Nanobody mutations against a Bacillota universal stress protein

The target is a Bacillota protein of the universal stress protein UspA and related nucleotide-binding family. The site considered here combines helical segments and loops, with both nonpolar and polar side chains.

Target sequence: MHKVLLATDGSDAALKGARFLAQLAKTVPGIRVKVLHVMDPIHTLVVPEWLNPKEIEAQVEAHAAGVMKRTLDAFREAGVEVESEILKGKPGEIIAATAGKEGFNQIVMGAHGVSRLRGVTLGSVAQQVLNLADCPVTIVK

The binder is a 112-residue nanobody (VHH), starting from this sequence: EVQLVESGGGLVQAGGSLRLSCVASGITAPGHFMAWYRQPPGNERDWVATIIFESTYYADSVKGRFTVSRDNAKNTLYLQMNSLEPEDTATYYCWDNDNDIWGQGTLVTVSS

The two are predicted to dock like this:
């Protein structure tokens, strides 16, 4: 059994990783995939008075559900069953901790999130996962 | 560090349209929670519009006339302003909540 943790933020790179793993799991026996999305809470120092914490949290939750659905669509289209989970917290820390606690053999994640940064090779989440994880990490470009 | 630069301001006749841009640049990605504010001459800074991920929110005074949007590939926040009125005259500022950074502003003048 080879357990793979796919960390996704719904970016093109993460979805590319999902499609890759869907085809791999379809053709190679003994591969199990769990899709993880980590909601990073929005903190604000200044907000319009009409925006309240419940509405902000609802937007974060709705976004997370959309990310998970888009990612899971790749596996459903390939006829591959996968586990999925949405957690709250700092993405790099949660991804690495989940991989360790649940005994994953490999982490797959995108090099960058949804925004591109000029001159940056790896996004901050990917760098943190590489620093914290004890298993192989596959970076998708 | 993120820098925000607004552009697209200028002089326009009442009833006209302008499109403001706010380009984020630097090492850190722009945040998910961004907003437009404006400061009319001699007045305090007022909230105009907010975007959180895919959801948008508007002040009553601009609802139906202004549209905020974002192009993540270009790290750019937009404000499309239609049916402009003299009361819309202000310096317009872009704000990134996650990084707590303001742009320098772009002046919009709407003449009668």
């Amino acid at each position: 059994m080879h357990k793979v943790l796919l960390a996704t933020d719904g970016s093109d790179a993460a979805l590319k990783g999902a499609r890759f793993l869907a085809q791999l799991a379809k053709t190679v026996p003994g591969i199990r995939v769990k899709v993880l999305h980590v909601m990073d809470p929005i903190h604000t120092l200044v907000v319009p008075e009409w925006l309240n914490p419940k509405e902000i949290e609802a937007q974060v939750e709705a976004h997370a559900a959309g990310v998970m659905k888009r990612t899971l669509d790749a596996f459903r289209e390939a006829g591959v069953e996968v586990e999925s989970e949405i957690l709250k917290g700092k993405p790099g820390e949660i991804i690495a901790a989940t991989a360790g606690k649940e005994g994953f053999n490999q982490i797959v994640m995108g090099a960058h999130g949804v925004s591109r940064l000029r001159g940056v090779t790896l996004g901050s989440v990917a760098q943190q996962v590489l620093n914290l994880a004890d298993c192989p990490v596959t970076i998708v470009k | 560090e993120v820098q925000l630069v607004e552009s697209g301001g200028g002089l326009v006749q009442a009833g006209g349209s302008l499109r403001l841009s706010c380009v984020a640049s630097g090492i850190t990605a722009p945040g998910h929670f961004m907003a437009w504010y404006r400061q009319p001459p001699g007045n305090e800074r007022d909230w105009v519009a907010t975007i959180i991920f895919e959801s948008t929110y508007y002040a009553d005074s601009v609802k139906g006339r202004f549209t905020v949007s974002r192009d993540n590939a270009k790290n750019t926040l937009y404000l499309q302003m239609n049916s402009l009125e003299p009361e819309d005259t202000a310096t317009y500022y872009c704000w990134d909540n996650d990084n707590d950074i303001w742009g320098q502003g772009t002046l919009v003048t709407v003449s009668s």

All structures and binding effects are computed predictions, not measurements. Residues are numbered sequentially along each chain, not by an antibody scheme. Mutations are always in the binder, and each mutant is made from and compared with the best design so far, called the reference.

Mutant 1. Thr28Ala, Pro30Tyr and Phe33Leu change CDR1 of the starting design, which has no reliable modelled pose from which to read contacts. Together they are predicted to be highly beneficial for binding. Ala28 lies against target Ser115 and Leu117, and Leu33 meets target Ile56. Tyr30 contacts target His63 and Val114, and its backbone hydrogen-bonds to target Ser115. Replacing proline plausibly frees the backbone and supplies a ring that bridges helix and loop, though no single mutation can be credited. This mutant becomes the reference.

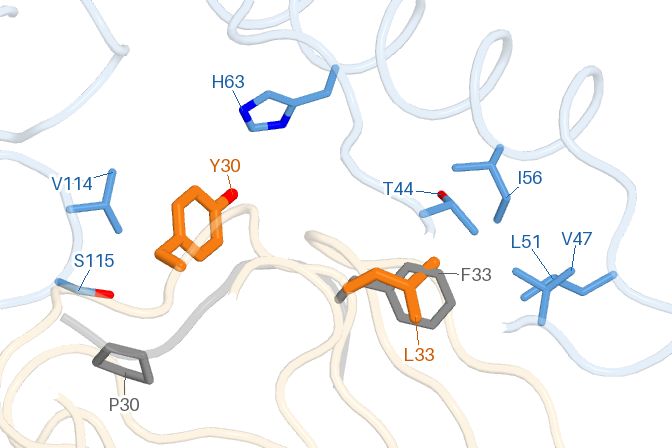
Phe33Leu and Pro30Tyr, with old side chains in gray, new ones in orange, and target residues including Ile56, His63, Val114 and Ser115 in blue. In every panel, a dashed line is a polar contact in that particular model; only those that persist from model to model count as bonds in the text.

Mutant 2. Trp95Ile shrinks a CDR3 residue that rests on target Val46. The predicted effect on binding is favorable. Ile95 has no consistent target contact, but binder Tyr37 now reaches target Trp50, and binder Trp47 and Thr50 reach target Leu51. Removing the bulky indole may let this face of the nanobody settle against the target's nonpolar loop. The mutation is carried forward.

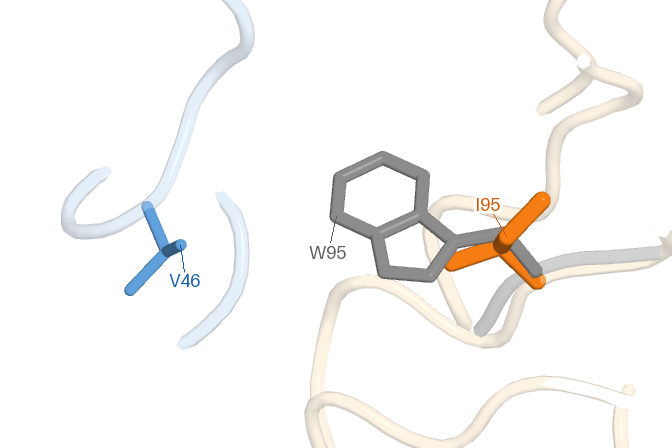
Trp95Ile with target Val46.

Mutant 3. Ser55Gly removes a CDR2 side chain that touches and hydrogen-bonds to target Gln59, while Asp98Ala trims a CDR3 residue that grazes target Ile42 and His43. In the model, the pair lowers affinity. Gly55 loses the contact, and Ala98 only brushes target Asp40 and Lys90 in a shifted pose. Binder Ile27 gains target Gly123 and Ser124, but binder Tyr30 loses target His63 and Ser115. The two polar side chains may help orient the nanobody. The reference stays.

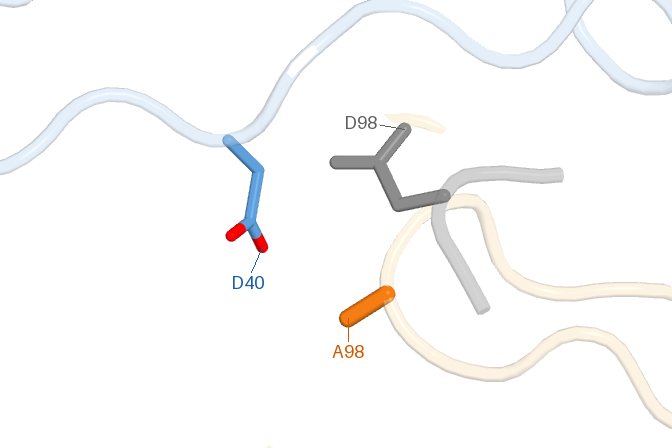
Asp98Ala with target Asp40, the old binder superimposed on the new pose.

Mutant 4. Gly31Ser, Tyr57Phe and Asn97Gln alter all three CDRs. Gly31 has no stable contact, Tyr57 lies against target Leu51, Glu55 and Ile56, and Asn97 skims target Val46 and Pro48. The mutant is expected to bind much less strongly. It cannot be placed reliably, so contacts do not explain the loss. One possibility is that position 31 needs glycine's small size or flexibility. None of the three is kept here.

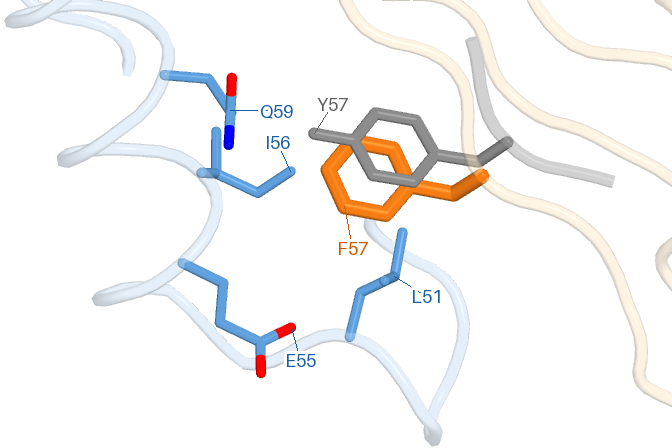
Tyr57Phe with target Leu51, Glu55, Ile56 and Gln59.

Mutant 5. Gly26Arg, Leu33Asn and Asp98Glu replace residues with only light contacts: Gly26 to target Leu117, Leu33 to target Val46, Val47, Pro48 and Ile56, and Asp98 to target Ile42 and His43. Relative to the reference, the set is predicted to be highly detrimental to binding. No dependable pose emerges. A polar amide at position 33 may suit its nonpolar surroundings poorly, although the other mutations could equally be responsible. The set is dropped.

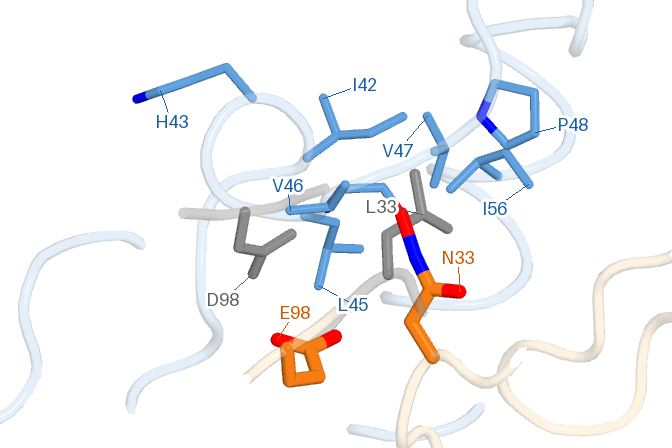
Leu33Asn and Asp98Glu with target residues including Ile42, His43, Val46, Val47 and Ile56.

Mutant 6. Asn97Gln lengthens the CDR3 residue that skims target Val46 and Pro48, and Asp100Phe replaces one with no lasting contact. The computed effect on binding is favorable. Gln97 rests on target Pro48 and Phe100 on target Val46, while binder Leu33 now sits firmly against target Val46 and Val47. A longer amide and a ring in place of a charge probably cover this hydrophobic patch better, though their shares cannot be separated. Both join the reference.

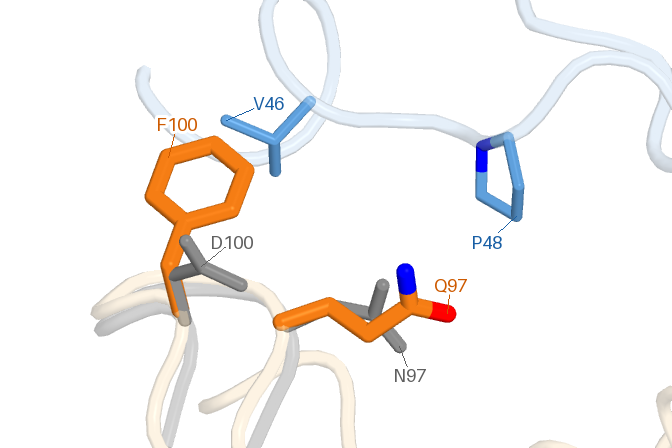
Asn97Gln and Asp100Phe with target Val46 and Pro48.

Mutant 7. Gly31Tyr in CDR1 accompanies Thr50Val and Phe53His in CDR2. In the reference, the Gly31 backbone hydrogen-bonds to target His43, Thr50 touches target Leu51, and Phe53 covers target Val60 and His63. These mutations sharply lower predicted affinity. The pose moves, with Tyr31 hydrogen-bonding to target Asp9 and the backbone of target Val114. Val50 touches target Pro48 and Leu51, His53 retains only target His63, and binder Tyr30 loses its bond to target Ser115. A large residue at 31 may displace CDR1, and histidine may cover the helix less well. The reference is unchanged.

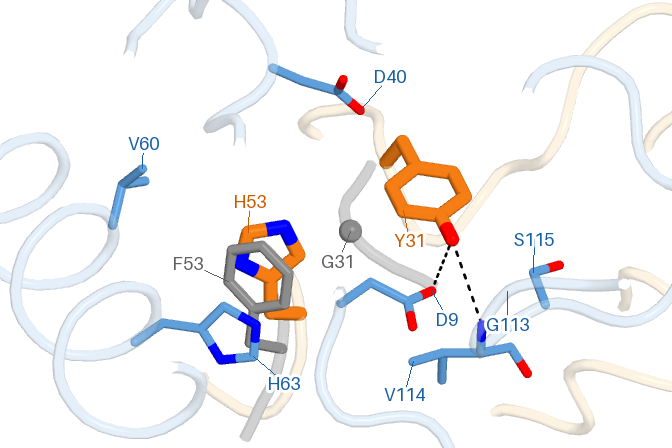
Gly31Tyr and Phe53His with target residues including Asp9, Val60, His63 and Val114.

Mutant 8. Gly31Ala adds a methyl group to the residue bonded to target His43, and Tyr57Gly removes the ring lying on target Leu51, Glu55 and Ile56. This mutant is predicted to bind far less strongly. Its placement is uncertain. Loss of a broad aromatic surface is a plausible cause, as is crowding at position 31. Neither mutation is retained.

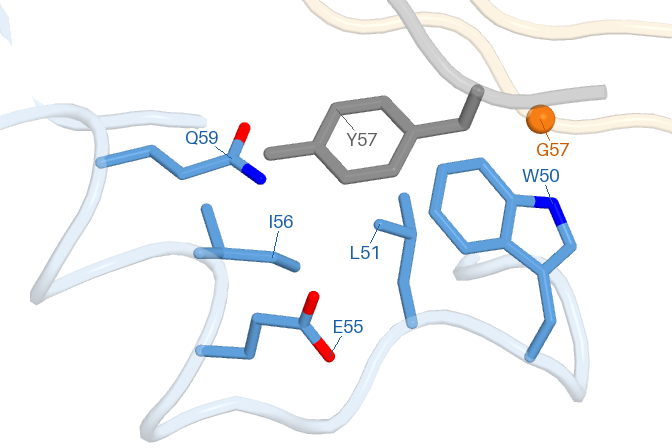
Tyr57Gly with target Trp50, Leu51, Glu55, Ile56 and Gln59.

Mutant 9. Tyr30Met replaces the CDR1 residue engaging target His63, Val114 and Ser115, and Ser55Asn changes the partner of target Gln59. The pair is expected to be very harmful to binding. Asn55 preserves both the contact and the hydrogen bond, but Met30 holds no steady contact. The pose shifts, parting binder Gly31 from target His43 and binder Leu33 from target Val46 and Val47. This suggests, without isolating it, that a flexible chain cannot stand in for the ring at 30. The reference stays.

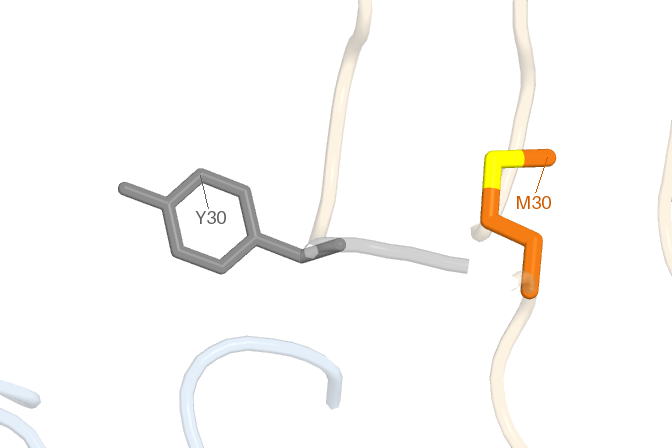
Tyr30Met, with the old binder superimposed on the new pose and no target residue near enough to draw.

Mutant 10. Ala28Thr and Ala29Asp in CDR1 come with Asp98Ala in CDR3. Both alanines brush target Ser115, Ala28 also grazes target Leu117, and Asp98 in this reference touches and hydrogen-bonds to target His43. The modelled effect on binding is strongly detrimental. There is no trustworthy pose to inspect. Alanine at 98 cannot make a side-chain hydrogen bond, and added bulk or charge in CDR1 may compound that loss. All three are discarded.

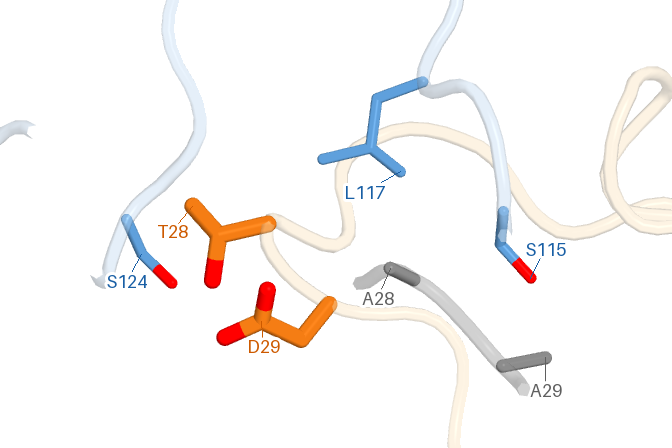
Ala29Asp and Ala28Thr with target Ser115, Leu117 and Ser124, the mutant superimposed on the reference pose.

Mutant 11. Ile27Glu, Gly31Arg and Gln97Trp change residues that respectively graze target Leu117, hydrogen-bond to target His43 and rest on target Pro48. They greatly reduce computed affinity. The nanobody finds no well-defined position, leaving the cause open, but the much larger side chains at 31 and 97 may not fit. None is carried forward.

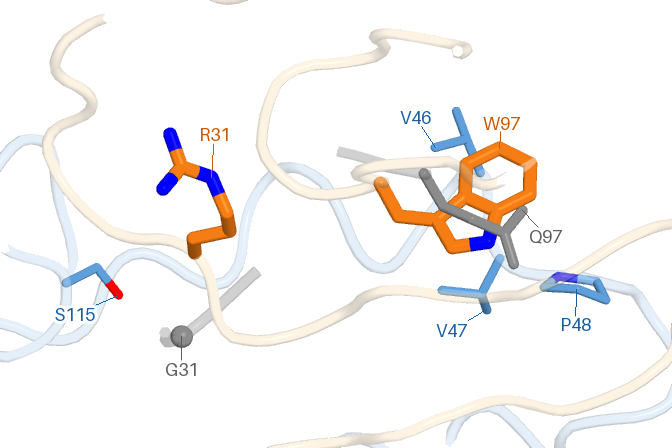
Gln97Trp and Gly31Arg with target Val46, Val47, Pro48 and Ser115.

Mutant 12. Tyr30Glu puts an acid in place of the residue engaging target His63, Val114 and Ser115, while Tyr57Phe takes the hydroxyl off the ring on target Leu51, Glu55 and Ile56. The mutant is predicted to bind much more weakly. Phe57 keeps all three contacts, whereas Glu30 keeps only target Val114, and binder Asn72 loses its backbone hydrogen bond with target Arg116. The missing ring at 30 therefore seems the likelier cause. The reference is retained.

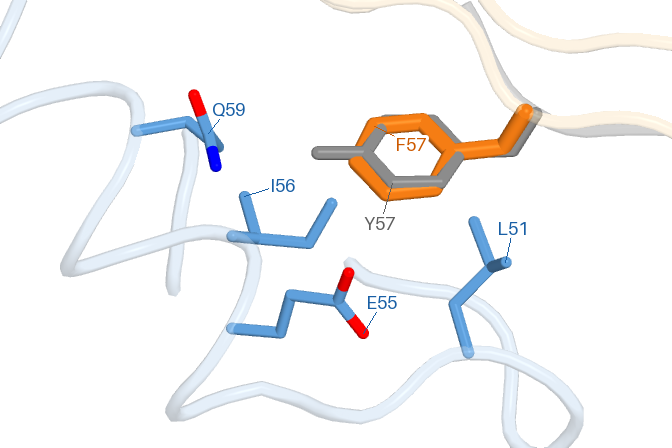
Tyr57Phe beside target Leu51, Glu55, Ile56 and Gln59.

Mutant 13. Gly26Val, Ile52Asp and Phe100Trp each affect a different CDR. Gly26 skims target Leu117, Ile52 lies against target His43, and Phe100 covers target Val46. The combination is predicted to be severely detrimental to binding. No reliable complex is obtained. Burying a carboxylate where isoleucine sat could be costly, but extra bulk at 26 or 100 may also matter. The mutations are dropped.

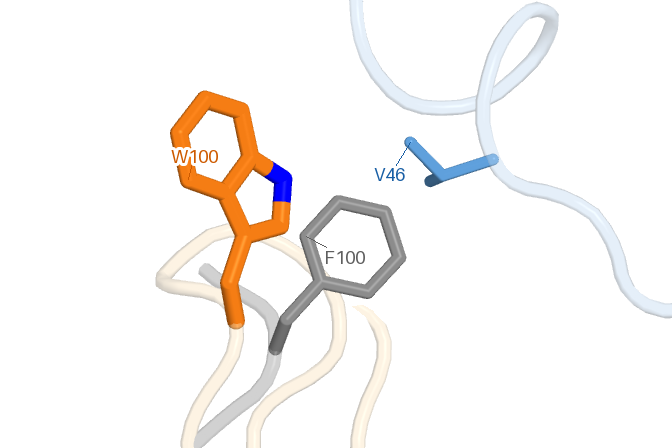
Phe100Trp with target Val46, the mutant superimposed on the reference pose.

Mutant 14. Phe53His alone changes the CDR2 ring covering target Val60 and His63. Its predicted effect on binding is strongly unfavorable. His53 keeps target His63 but loses target Val60, as in mutant 7. Binder Gly31 also loses its bond to target His43, while binder Gln97 gains target Val46. The smaller, more polar imidazole is probably a poor partner for valine, and this mutation could account for much of mutant 7's result. Phe53 stays.

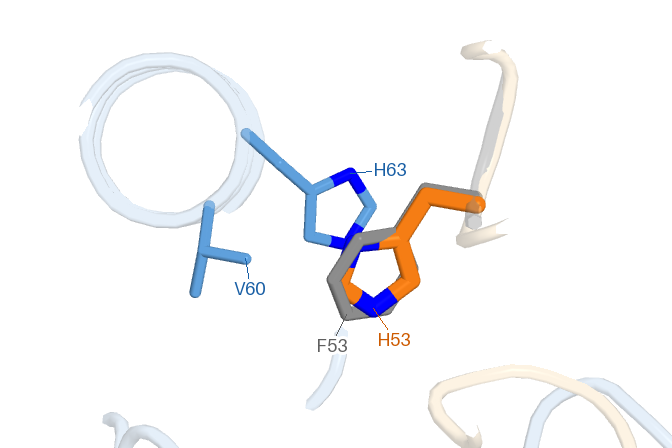
Phe53His with target Val60 and His63.

Mutant 15. Ala28Pro and Tyr30Lys alter CDR1, where Ala28 lightly touches target Ser115 and Leu117 and Tyr30 engages target His63, Val114 and Ser115. Together they lower modelled affinity steeply. No convincing pose remains. Proline may constrain the loop, and lysine, like methionine and glutamate, lacks tyrosine's flat ring. Neither is kept.

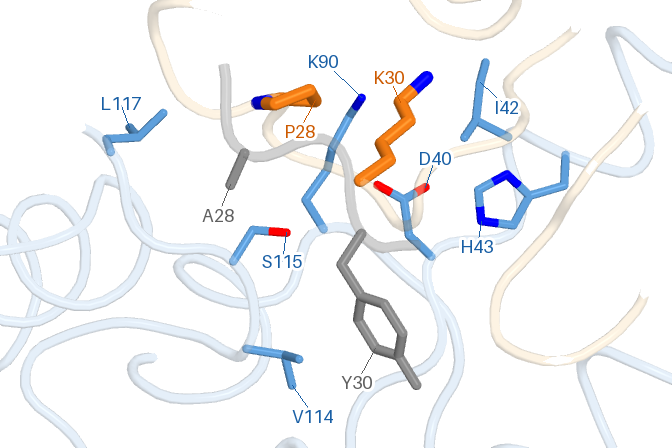
Tyr30Lys and Ala28Pro with target residues including His43, Val114, Ser115 and Leu117, the mutant superimposed on the reference pose.

The best design overall is mutant 6, carrying Thr28Ala, Pro30Tyr, Phe33Leu, Trp95Ile, Asn97Gln and Asp100Phe. It is predicted to bind far better than the start, with moderate confidence in its modelled interface.

Final sequence: EVQLVESGGGLVQAGGSLRLSCVASGIAAYGHLMAWYRQPPGNERDWVATIIFESTYYADSVKGRFTVSRDNAKNTLYLQMNSLEPEDTATYYCIDQDNFIWGQGTLVTVSS

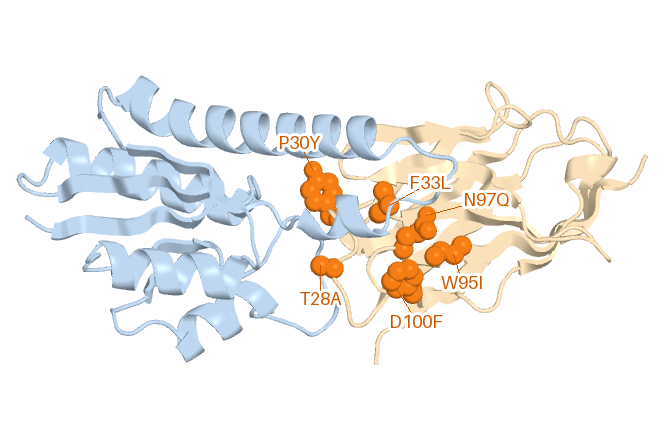
The final complex, with the target in pale blue, the binder in pale orange, and side chains that differ from the start as orange spheres.

Against this target, the predictions favor aromatic binder residues along the helical surface: Tyr30 on target His63 and Val114, Phe53 on target Val60 and His63, and Tyr57 on target Leu51, Glu55 and Ile56. They also favor uncharged, largely nonpolar cover for the target stretch from Val46 to Leu51, supplied by binder Leu33, Tyr37, Trp47, Thr50, Gln97 and Phe100, with isoleucine preferred to tryptophan at 95. Binder Ile52 rests on target His43. Hydrogen bonds complete the interface, from binder Gly31 and Asp98 to target His43, binder Ser55 to target Gln59, and the backbones of binder Tyr30 and Asn72 to target Ser115 and Arg116.

The clearest thing to avoid is histidine at binder position 53. On weaker evidence, from combined mutations only, the predictions also favor keeping a ring at 30 and 57, glycine at 31 and aspartate at 98, and avoiding polar side chains at 33 and 52.